Designing a minibinder against a Chitinophaga caeni protein

The target is the tissue inhibitor of metalloproteinase from Chitinophaga caeni.

Target sequence: MNRQIGLMFGILLLFAHSSTWACSCVGEMSVKKALKKNDIVFIGKVISMEKITITQNLSGTETNINHYFYRFTFTIEKRYKGKVKTSAIEITTGVGSGDCGYKFEIGKSYVVYANKRKRYFNEGPKVKTFLYTDVCERTTVKVAEEKNEIEKYRKFLFVK

Starting binder sequence: PVFEIDSKDGGFPFYILIKEIKKARKKSKGWSDEQTKELLEQAIERVQKKYGIKSKFEVRVVN

The two are predicted to dock like this:
Amino acid sequence: MNRQIGLMFGILLLFAHSSTWACSCVGEMSVKKALKKNDIVFIGKVISMEKITITQNLSGTETNINHYFYRFTFTIEKRYKGKVKTSAIEITTGVGSGDCGYKFEIGKSYVVYANKRKRYFNEGPKVKTFLYTDVCERTTVKVAEEKNEIEKYRKFLFVK
Amino acid sequence: PVFEIDSKDGGFPFYILIKEIKKARKKSKGWSDEQTKELLEQAIERVQKKYGIKSKFEVRVVN
């Protein structure tokens, strides 16, 4: 008698499942894998942010695509991997959920796992090497917890 | 004129978006600026619908 009520609930559940395509990562990365994969790993405090625009001209079409990034400047509190001769380091990331941008906050400290890049986008011109991270890397605001995990891994290496 | 395409919150699937934009620009040769803008908007919307992207975009004509 009330089969229509069940269908209405089923339809509502289907509409609730129409999620947007957002940033999707390939699962969890261990400290060991992250330290191996990433070029630079450090603890740092965010001191400034700059939004940058990189224009892609689509040859022969008179059409441009504007790519946006945030460039964050950090002071280095502790270095785990990579050679950085200055007391400050710049990290580039995306601007929103669709490009997996990491939402750094000025004045906060993070453990940053970053890789070197030479292009802002595929088929773009080669540029001066810059450092990049996103929410799919092991970068985190949970500094104490991540520091413990890194130190635990390094201690394991010495005992083994 | 030049057409400028901005994503308000990032996150287009670059490869497919570029392909659809190039296809639209080839199709729109000789069209008015307004007709071309509308075609570009439609192409972007198709990519967004296909991938479930709800970000906002803007297509502008720049002289």

Every structure and every effect on binding described here is computed, not measured.

1. According to the prediction, I53→L makes the binder no better or worse at holding the target. Neither side chain makes a steady target contact from this loop position. Binder R25 gains a salt bridge with target E62, to no evident benefit, so the starting design remains the baseline.

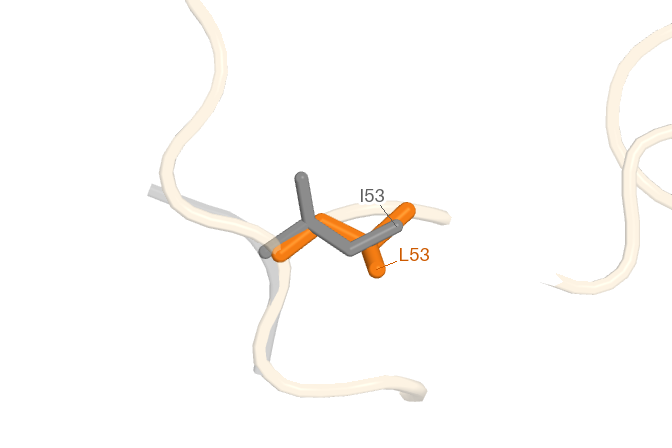
I53→L, with the old side chain gray and the new one orange; target residues, blue in close-ups, are too distant to appear here. These views use one predicted model apiece and draw its polar contacts as dashes; the description keeps to bonds found in a majority of the models.

2. The next candidate carries Q42→E in the second helix, and the computed verdict is neutral for binding. The added negative charge has no steady partner on the target, nor did the glutamine. Q42 stays.

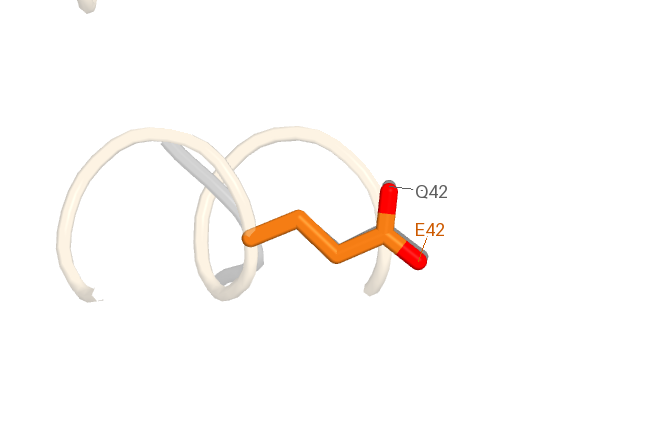
Q42→E, with no target residue near enough to draw.

3. Swapping in G11→P, Y15→R and G52→N together is expected to leave a weaker binder. Loop residue P11 rests against target G98 and D99, and R15 in the first helix against target E123, where their predecessors only grazed. Loop position 52 still just brushes target W21. Closer contact does not explain the loss, and no single replacement can be blamed. The set is dropped.

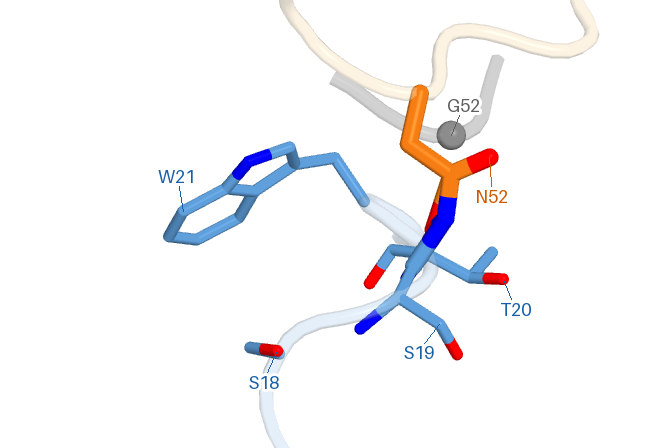
G52→N beside target S18, S19, T20 and W21.

4. Carrying V2→K, Q48→K and K54→M, the binder forms a stronger modelled interaction than the baseline. Near the N-terminus, V2 hardly reached the target, whereas K2 lies against target E62 and shares a backbone hydrogen bond with it. Loop residue M54 adds a contact with target W21, a natural pairing of methionine and an aromatic ring, while position 48 in the second helix stays out of contact. Binder P1 also meets target N64, and binder R25 forms a salt bridge with E62. The credit cannot be divided, and all three replacements enter the baseline.

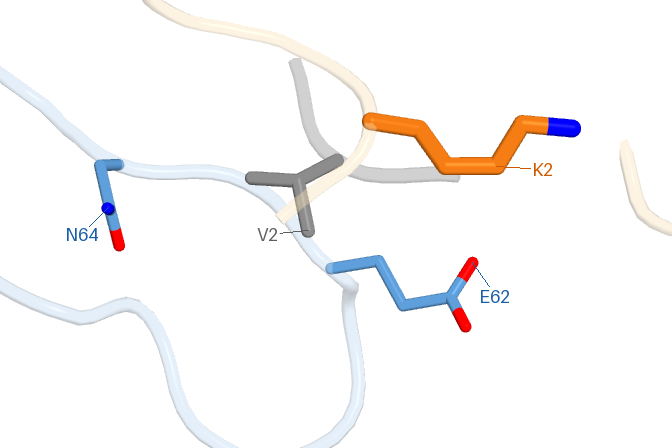
V2→K beside target E62 and N64.

5. For the candidate with I18→M, I21→H and K22→N, all in the first helix, predicted affinity is far lower. Positions 18 and 21 still touch target L58, and H21 adds contacts with target T61 and T63, including a hydrogen bond to the latter. N22 only skims T61, and binder R25 loses its hold on that residue. A polar ring may suit the surface around L58 poorly, though the replacements are not separated. None is kept.

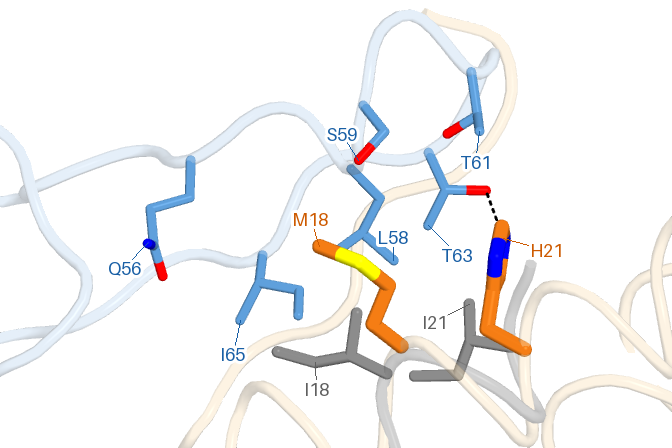
I21→H and I18→M among target Q56, L58, S59, T61, T63 and I65.

6. The I5→S candidate is predicted to bind far less strongly. In the baseline, I5 pairs the binder's first strand with target N64 and N66 through backbone hydrogen bonds, while its side chain covers target T63 and I65. With serine, the binder cannot be placed reliably. Serine has the same backbone groups, so the pairing presumably needs hydrophobic support. I5 stays.

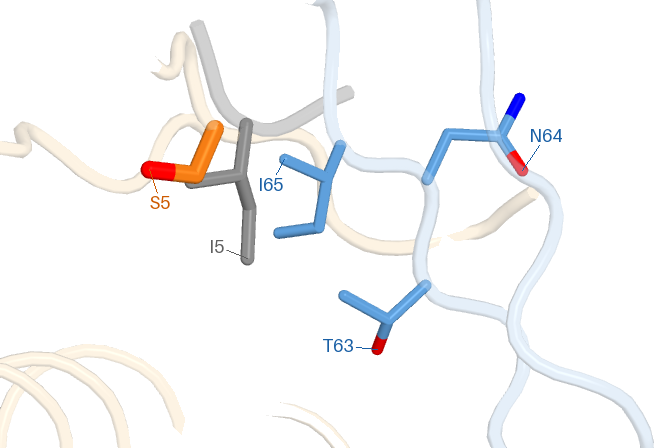
I5→S beside target T63, N64 and I65.

7. By the prediction, P1→V leaves the binder's grip about the same. Either small nonpolar residue sits against target N64 from the N-terminus. New contacts from binder Y51 and I53 to target W21 bring no clear gain, and the baseline keeps proline.

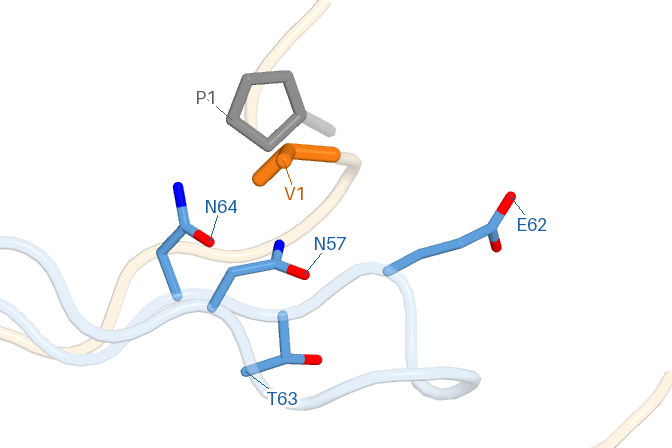
P1→V near target N57, E62, T63 and N64.

8. For D9→R, the computed verdict is strongly destabilizing for binding. D9, in the loop after the first strand, has a backbone hydrogen bond to target G98. Arginine loses it and only grazes G98 and D99, despite the attractive charge on target D99. Aspartate may support the loop shape that this bond requires, and it is retained.

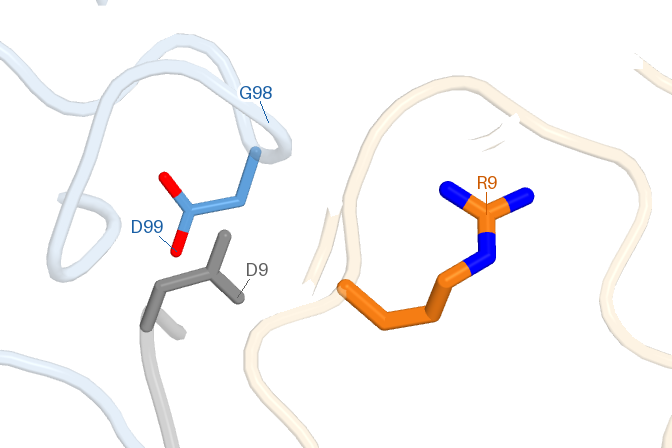
D9→R near target G98 and D99, with the old binder laid onto the new pose.

9. Putting in D9→Q is also a change to this loop, and is expected to weaken binding, though less severely than arginine. The same backbone bond to target G98 disappears. Since a neutral and a positive residue both lose it, aspartate's short length or negative charge probably matters. The baseline stands.

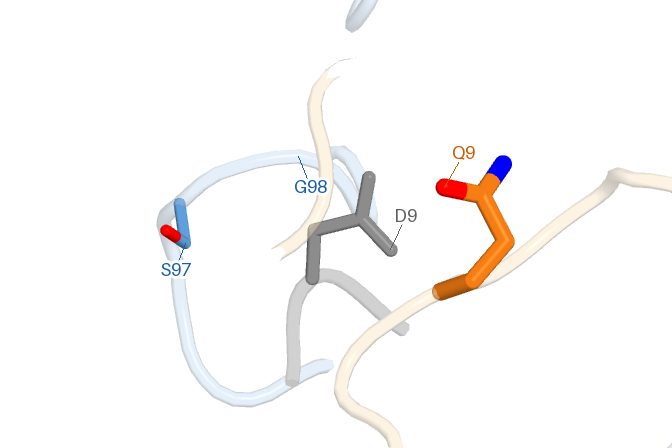
D9→Q near target S97 and G98.

10. With I21→S, the modelled interaction is far weaker than the baseline's. Isoleucine reaches from the first helix to target L58, whereas the serine candidate has no dependable bound arrangement. This single replacement supports the idea that the site needs nonpolar bulk, and it is discarded.

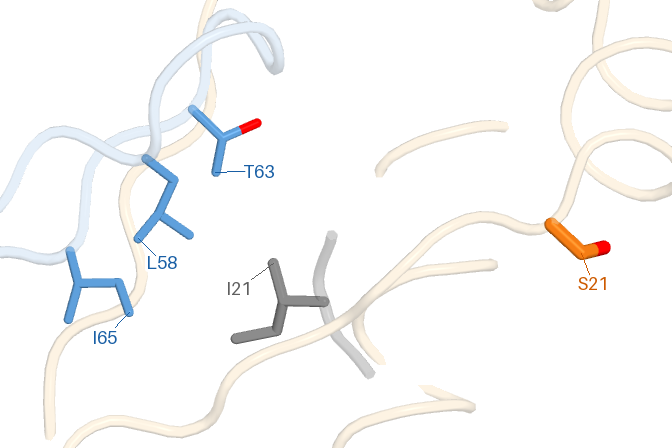
I21→S laid onto the earlier pose, beside target L58, T63 and I65.

11. Predicted affinity for M54→A is similar to the baseline's. Shortening this loop side chain removes most of its contact with target W21, so that contact seems to contribute little and probably does not explain the gain in candidate 4. M54 stays.

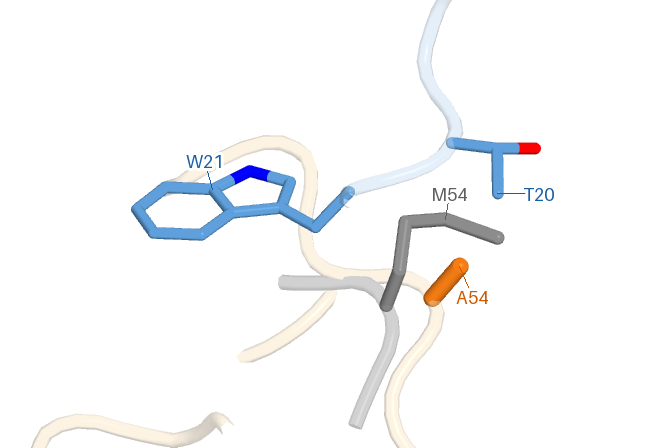
M54→A beside target T20 and W21.

12. The candidate combining F3→H, E4→Y and D6→H is computed to bind far less strongly. In the baseline's first strand, F3 lies on target T63 and bonds to the backbone of target E62 and N64. Binder E4 hydrogen-bonds to target N64 and N66, and D6 to target N66 and Y68. After the replacements, no trustworthy complex emerges. Bulky rings may disrupt this polar network, but the individual effects are unknown. All three are dropped.

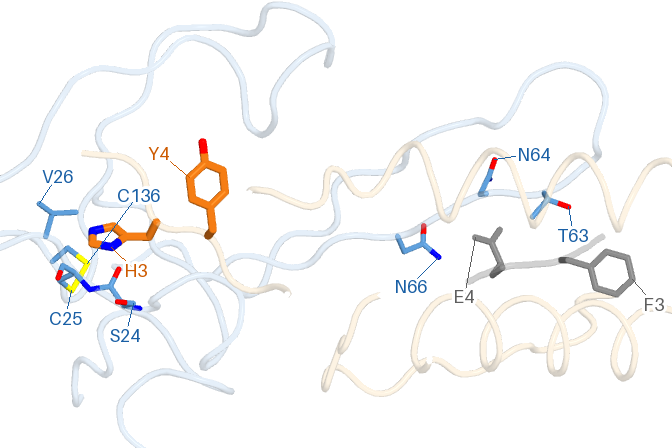
F3→H and E4→Y laid onto the earlier pose, near target residues including T63, N64 and N66.

13. According to the prediction, S7→I makes the binder better at holding the target. This first-strand position keeps its backbone hydrogen bond with target N66 and now also presses against target H67. Isoleucine favors strands and offers the ring a nonpolar surface, either of which could help. Elsewhere, binder F14 gains contact with target G124, while K2 stops resting against target E62. I7 joins the baseline.

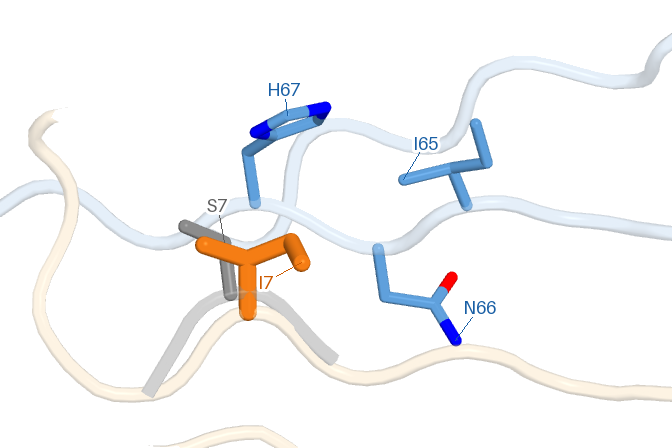
S7→I beside target I65, N66 and H67.

14. The replacement P1→G is computed to destabilize binding. Glycine gives up proline's contact with target N64 and scarcely reaches target E62. The contacts of binder F3 with target T63 and binder I21 with target I65 also go, as does the R25 salt bridge. Since valine was tolerated, the terminus may need some side-chain bulk or restricted flexibility. P1 stays.

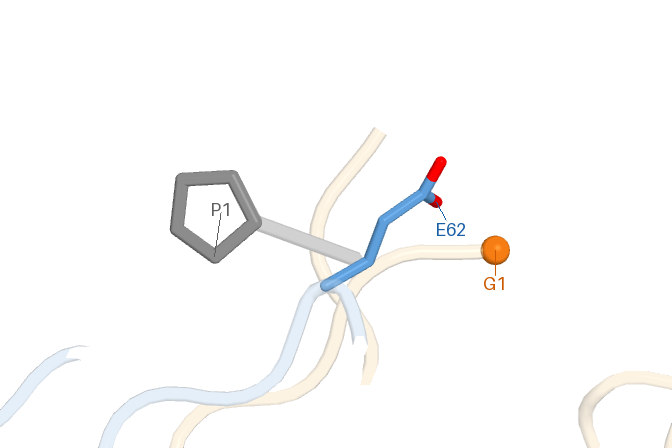
P1→G near target E62, with the old binder laid onto the new pose.

15. Swapping in K56→I is expected to give a weaker binder. Neither residue at this binder loop position steadily touches the target, so direct contacts do not explain it. The effect may be indirect, as binder F14 shifts from target G124 to H67, I18 loses target Q56, and K22 loses target L58. Lysine is retained.

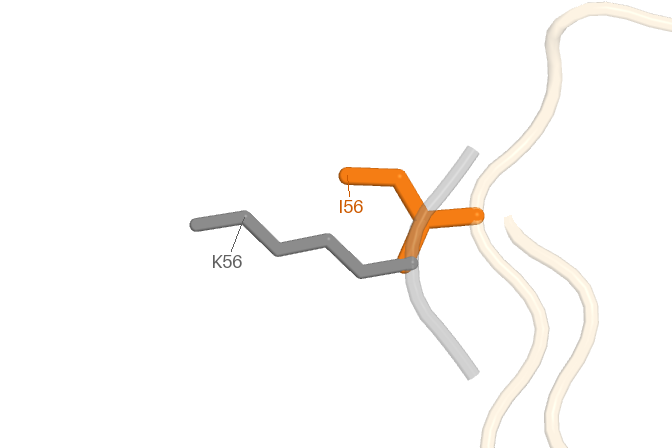
K56→I, with no target residue near enough to draw.

16. Carrying Y15→R alone, the binder forms a stronger predicted interaction than the baseline. Tyrosine simply lay against target E123. Arginine keeps that contact from the first helix and adds a salt bridge and a hydrogen bond to E123's backbone, which plausibly explains the gain. The loss in candidate 3 may therefore reflect its other replacements or its different baseline. R15 is carried forward.

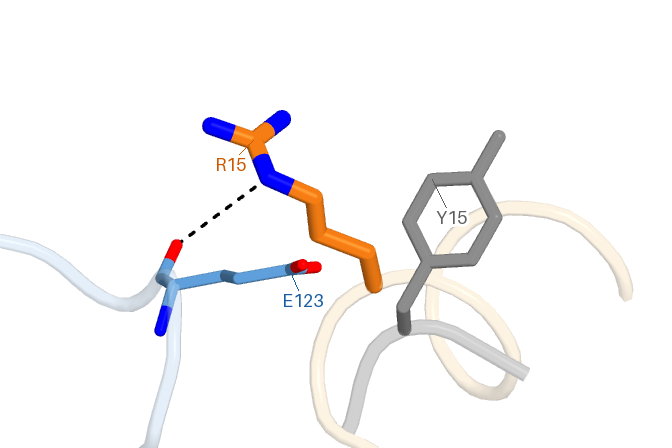
Y15→R beside target E123.

17. With I21→V, modelled affinity is far lower. Valine still reaches target L58 but loses target I65. Binder D6 also loses its hydrogen bond to target Y68, and D9 its backbone bonds to target G98 and D99. Valine is only a methylene smaller, so this site appears to need reach as well as hydrophobicity. I21 stays.

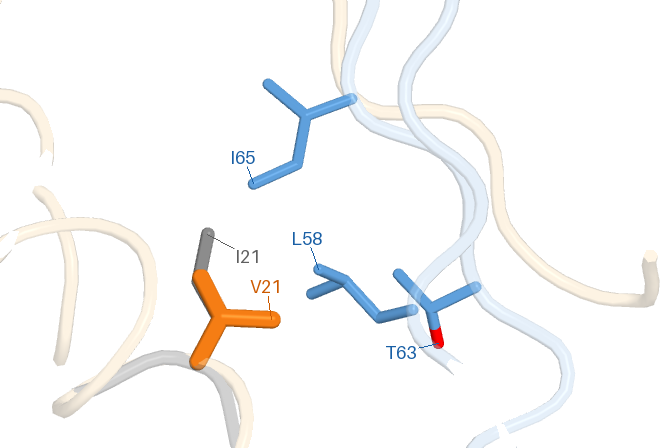
I21→V near target L58, T63 and I65, with the old binder laid onto the new pose.

18. The W31→K candidate is predicted to bind about as strongly as the baseline. The chemical change is large, but this loop position has no steady target contact with either residue. It is not adopted.

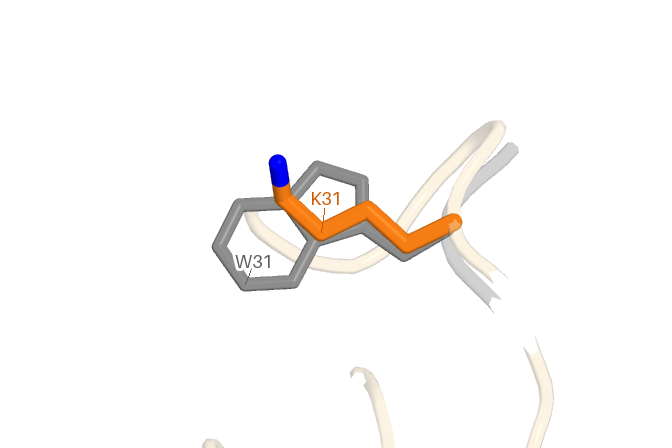
W31→K, with no target residue near enough to draw.

The best design overall is candidate 16, which carries V2→K, S7→I, Y15→R, Q48→K and K54→M. It is predicted to bind far better than the start, with a confidently modelled interface.

Final binder sequence: PKFEIDIKDGGFPFRILIKEIKKARKKSKGWSDEQTKELLEQAIERVKKKYGIMSKFEVRVVN

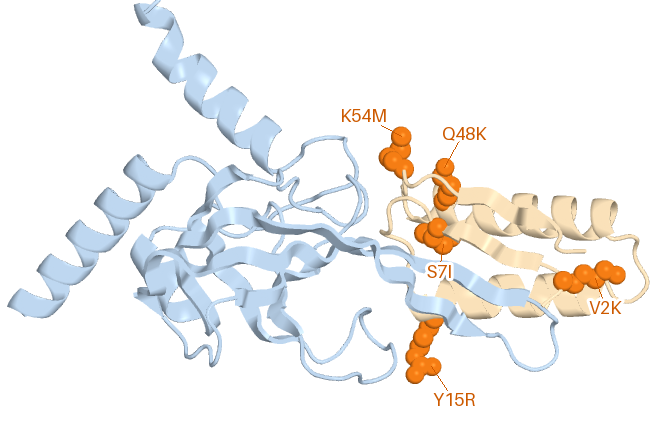
The final complex, with the target pale blue, the binder pale orange and side chains that differ from the start as orange spheres.

The predictions favor a binder strand paired with the target's backbone from E62 to N66. Along it, nonpolar F3, I5 and I7 cover target T63, I65 and H67, while E4 and D6 hydrogen-bond to target N64, N66 and Y68. In the first helix, they favor isoleucine at 21 to span target L58 and I65, and arginine at 15 for target E123. Binder I18 also meets L58, F14 lies against target F121, G124 and P125, and R25 engages target T61 to T63, though none of these three is tested alone. Aspartate is preferred at binder position 9, whose backbone bonds to target G98 and D99.

The predictions argue against serine at binder position 5, a smaller or polar residue at 21, arginine or glutamine at 9, and glycine at 1. Single replacements away from the interface are mostly neutral, but K56→I suggests that even these can carry a cost.